Tuning a minibinder against a Cellvibrio nucleoside phosphorylase

The target was the pyrimidine/purine nucleoside phosphorylase of Cellvibrio japonicus. The site lay mostly across its beta strands, where hydrophobic side chains sit among charged residues and bordering loops.

Target sequence: MFKVNEYFDGAVKSIAFQTETLPATVGVMAKGSYEFGTSQKEYMTVVSGSLTVVLPGSDKAETFTQGQTFIVEANQRFNVTADVESSYLCCYE

The starting minibinder had 64 residues, forming two helices and a long tail: MTEEEERQRNAEAARRGFRRFLRENAKYFTPEQLKELQEEFDELAEEVAAIDASGSGSASAEEG

Each design was made by swapping residues in the current lead, the best design so far. All structures and outcomes here came from computation, and none was measured in an experiment.

The first design was F21I+S58N+E63Y. Binder F21 rested on target L89, S58 grazed target E35, and E63 hydrogen-bonded to target N5, Y7, S14 and T25. Predicted affinity fell. No reliable pose emerged, so losing the aromatic ring or the glutamate's polar network is only a plausible explanation.

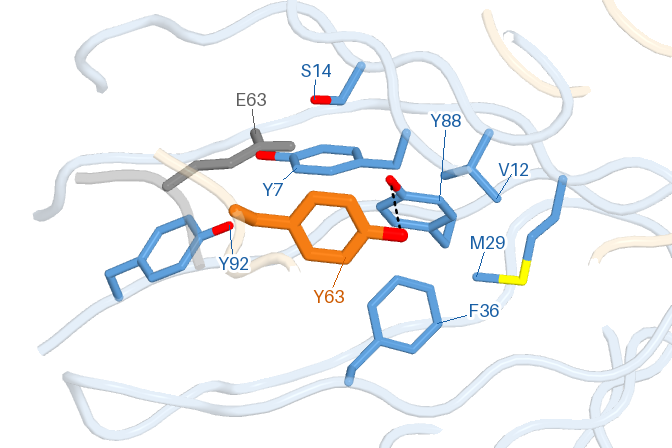
E63Y near target Y7, S14 and Y92, with the old side chain gray, the new one orange and target residues blue. Dashes in these pictures mark polar contacts in a single prediction; the discussion ignores those that don't recur across predictions.

L37W+E47D+A61F also began from the starting design. L37 lay against target F2 and F17, E47 formed a salt bridge with target K13, and A61 touched target F36. The combination underperformed in silico. It could not be placed with confidence; the bigger rings may have crowded the interface, or the shorter acid may have fallen short of the lysine.

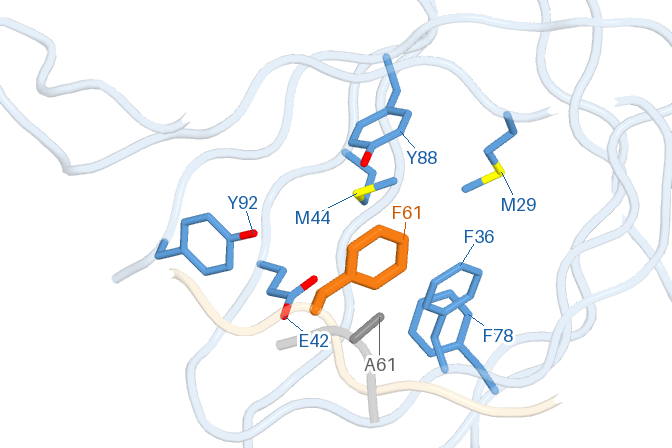
A61F among target M29, F36, F78 and Y88.

A11L changed a first-helix alanine that only brushed target E85. It scored above the starting design and became the current lead. The leucine also made little contact with E85, so local packing does not explain the gain. Elsewhere, binder A61 reached target F8 and the backbone of E62 bonded to target Y7, while A49 lost its backbone bond to target E85.

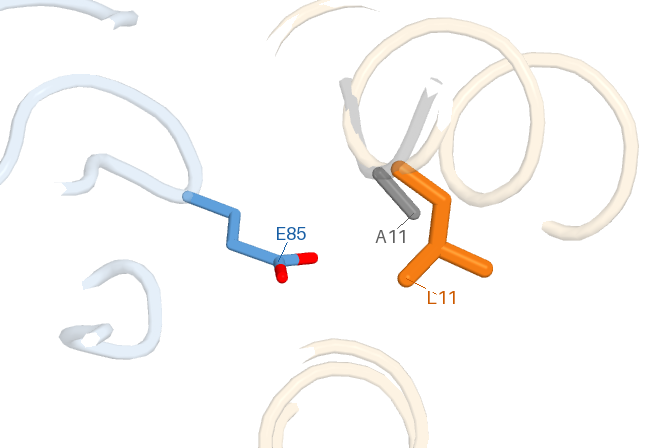
A11L beside target E85.

Next came L44I+D52S+E62S. On the second helix, L44 covered target V4, K13, S14 and I15; in the tail, D52 had no steady partner and E62 had its backbone bond to target Y7. Predicted affinity rose slightly, and all three swaps were kept. I44 traded target V4 for V28, S52 hydrogen-bonded to the backbone of target K31, and S62 held no lasting contact. Isoleucine's shape or the new bond may have helped, but neither was tested alone.

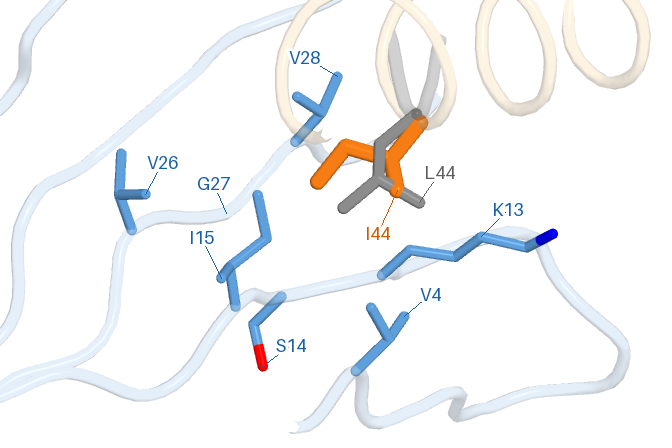
L44I with target V4, K13, I15 and V28.

S56A altered a tail serine with no stable contact on the target. The design scored about level with the current lead and was not kept. A56 settled on target Y34, and binder S60 bonded to target R77, which suggests that extra contacts from a probably flexible tail can be worth little.

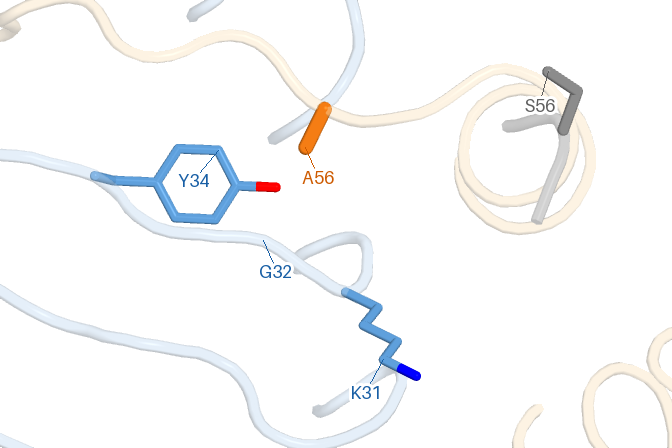
S56A near target K31, G32 and Y34, with the old binder laid onto the new pose.

G17A+F21Y changed the first helix, where G17 skimmed target V47 and F21 lay on target F17 and L89. The pair outperformed the current lead in silico and was carried forward. A17 now packed against V47, while Y21 kept the phenylalanine's partners. Alanine generally steadies a helix better than glycine and offers a methyl group for packing, though this design alone could not divide the credit.

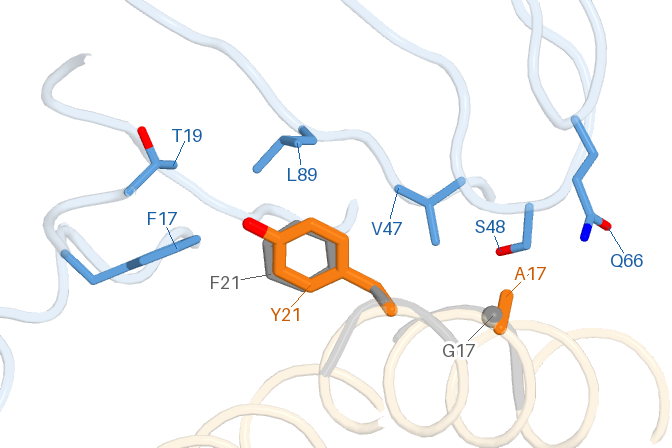
G17A+F21Y facing target F17, V47 and L89.

In A49R+S62Y, the old A49 lightly touched target E85, and S62 had no regular partner. The result was inferior by the score. R49 still only grazed E85, and Y62 found target F8, but binder E36 lost its contacts with target M1 and F2. Such losses may have outweighed the new aromatic contact.

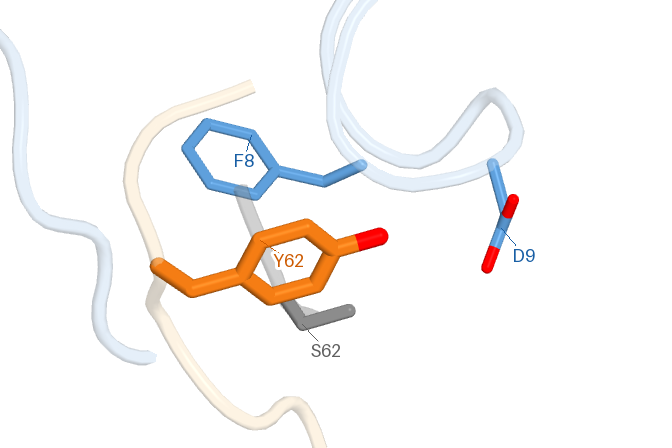
S62Y beside target F8 and D9.

Y21F removed the hydroxyl from the binder ring lying on target F17 and L89. Predicted affinity fell sharply. The ring kept both partners, but binder L37 lost target F17 and E36 lost its bond to the backbone of target F2. Since binder A17 was still present, this reversal points to tyrosine as important to the earlier gain. No hydrogen bond from its hydroxyl to the target was seen, so its role may be indirect.

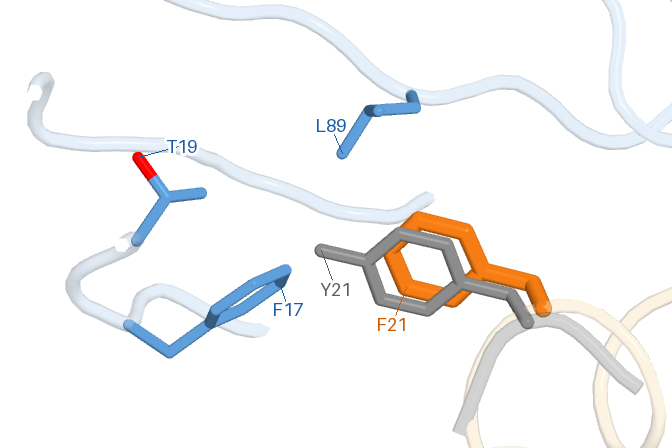
Y21F against target F17, T19 and L89.

A45Y replaced a second-helix alanine in marginal contact with target V28 and E85. It scored below the current lead. The tyrosine packed on both and hydrogen-bonded to E85, but the binder shifted, parting Y21 from target F17 and breaking the bond from Y28 to target E20. Making room for the ring probably cost more than its contacts returned.

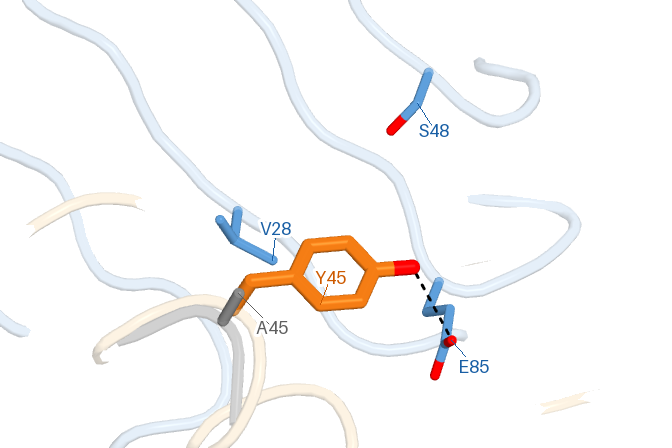
A45Y with target V28, S48 and E85.

A17F+F18W+L37V changed three packing residues: A17 on target V47, F18 on target V26, and L37 on target F2 and F17. This design underperformed badly in silico. There was no trustworthy pose to inspect, but enlarging two side chains while shrinking another could have spoiled the fit of the helices against the strands.

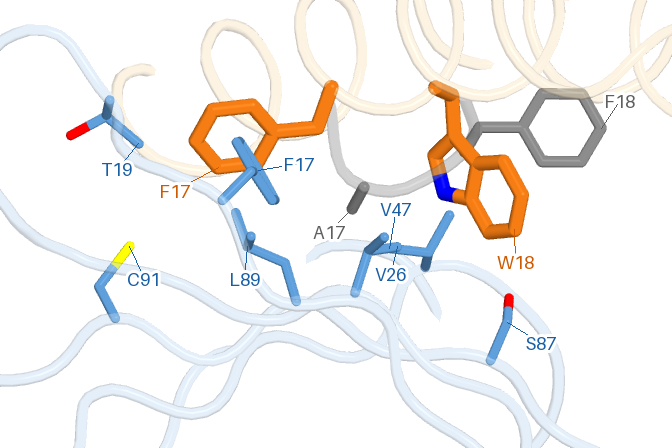
A17F+F18W near target V26, V47 and L89, with the old binder laid onto the new pose.

Y21W put a different ring in place of the tyrosine on target F17 and L89. Predicted affinity was essentially unchanged, and tyrosine stayed. Tryptophan reached the same partners. Both residues are larger than phenylalanine and carry a polar group, and either feature might explain why they fared better here.

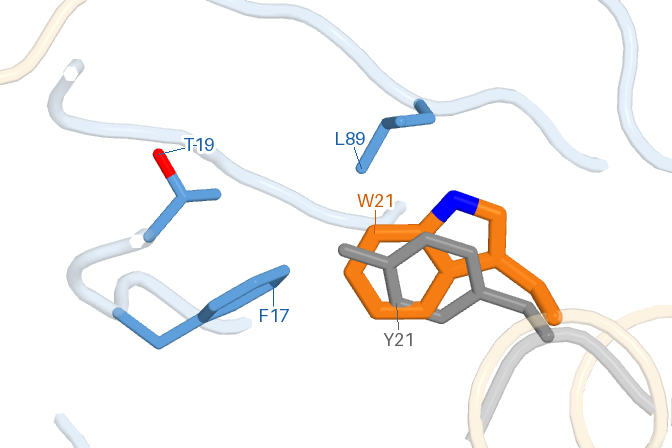
Y21W against target F17, T19 and L89.

A14Y changed a first-helix alanine just within reach of target S48 and S87. It scored far below the current lead. The modelling gave no dependable placement, perhaps because the helix runs too close to the target here to admit a ring.

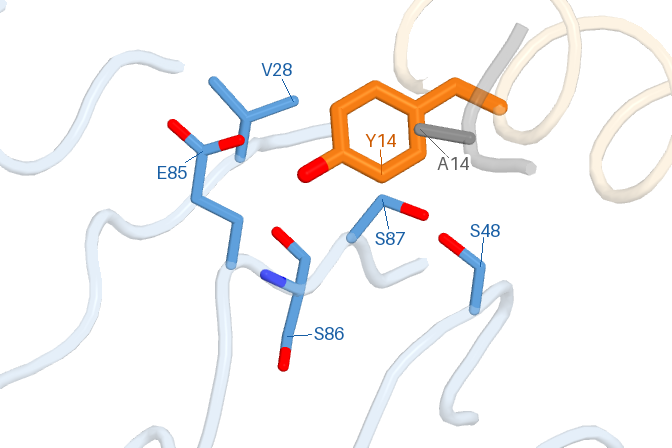
A14Y near target V28, S48 and S87.

A49K changed the tail alanine that skirted target E85. Predicted affinity rose, making this the current lead. K49 packed on target G10 and made a backbone-to-backbone hydrogen bond with it, while binder R7 and N10 engaged target E85. The benefit may reflect a repositioned tail more than the charge itself. The equally positive arginine had not made this bond, although it was tried only alongside S62Y.

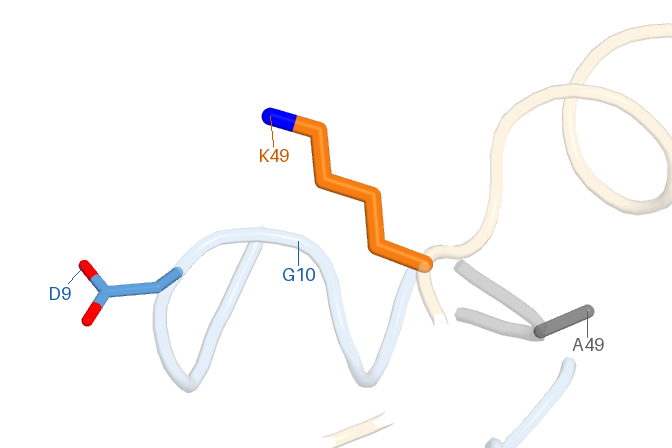
A49K beside target D9 and G10, with the old binder laid onto the new pose.

In A14N+G55F, the old A14 lightly met target S48 and S87, and G55 had no consistent contact. The pair was expected to hurt binding and was dropped. N14 hydrogen-bonded to target S87, and F55 grazed target F8 and A11, but the pose moved and binder R7 and N10 lost interactions with target E85. Together with A14Y, this suggests that position 14 has little room, though G55F may share the blame.

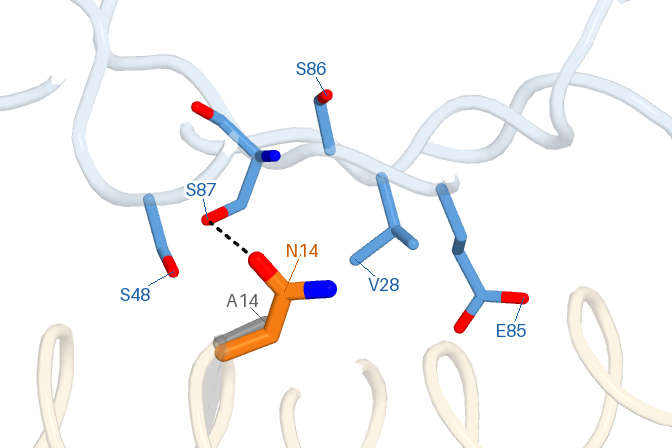
A14N with target E85, S86 and S87.

The best design overall was the one that added A49K. It carried A11L+G17A+F21Y+L44I+A49K+D52S+E62S, scored far above the start and had a confidently predicted interface.

Final sequence: MTEEEERQRNLEAARRAFRRYLRENAKYFTPEQLKELQEEFDEIAEEVKAISASGSGSASASEG

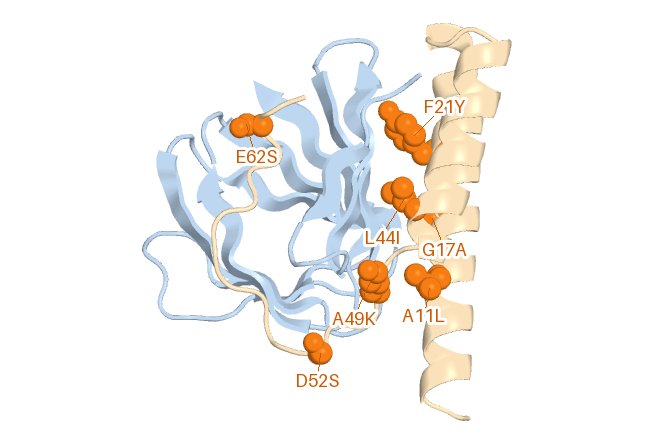
The final complex, with the target pale blue, the binder pale orange and the side chains that differ from the start as orange spheres.

Against this target, the predictions favored a closely fitted hydrophobic face: binder F18 and F41 on target V26, F29 and L37 on target F17, A17 on target V47, and I44 on target I15 and V28. The clearest preference was at binder position 21, over target F17 and L89, where tyrosine or tryptophan was superior by the score to phenylalanine. Around that core, the favored design paired binder E47 with target K13, Y28 with target E20, and R7 and N10 with target E85. Single swaps also supported leucine at binder position 11 and lysine at 49.

The predictions favored keeping alanine at binder positions 14 and 45, and disfavored the combinations that put bulkier rings at 17, 18 or 37. They also argued against adding a hydrogen bond at the price of shifting the binder away from its existing contacts.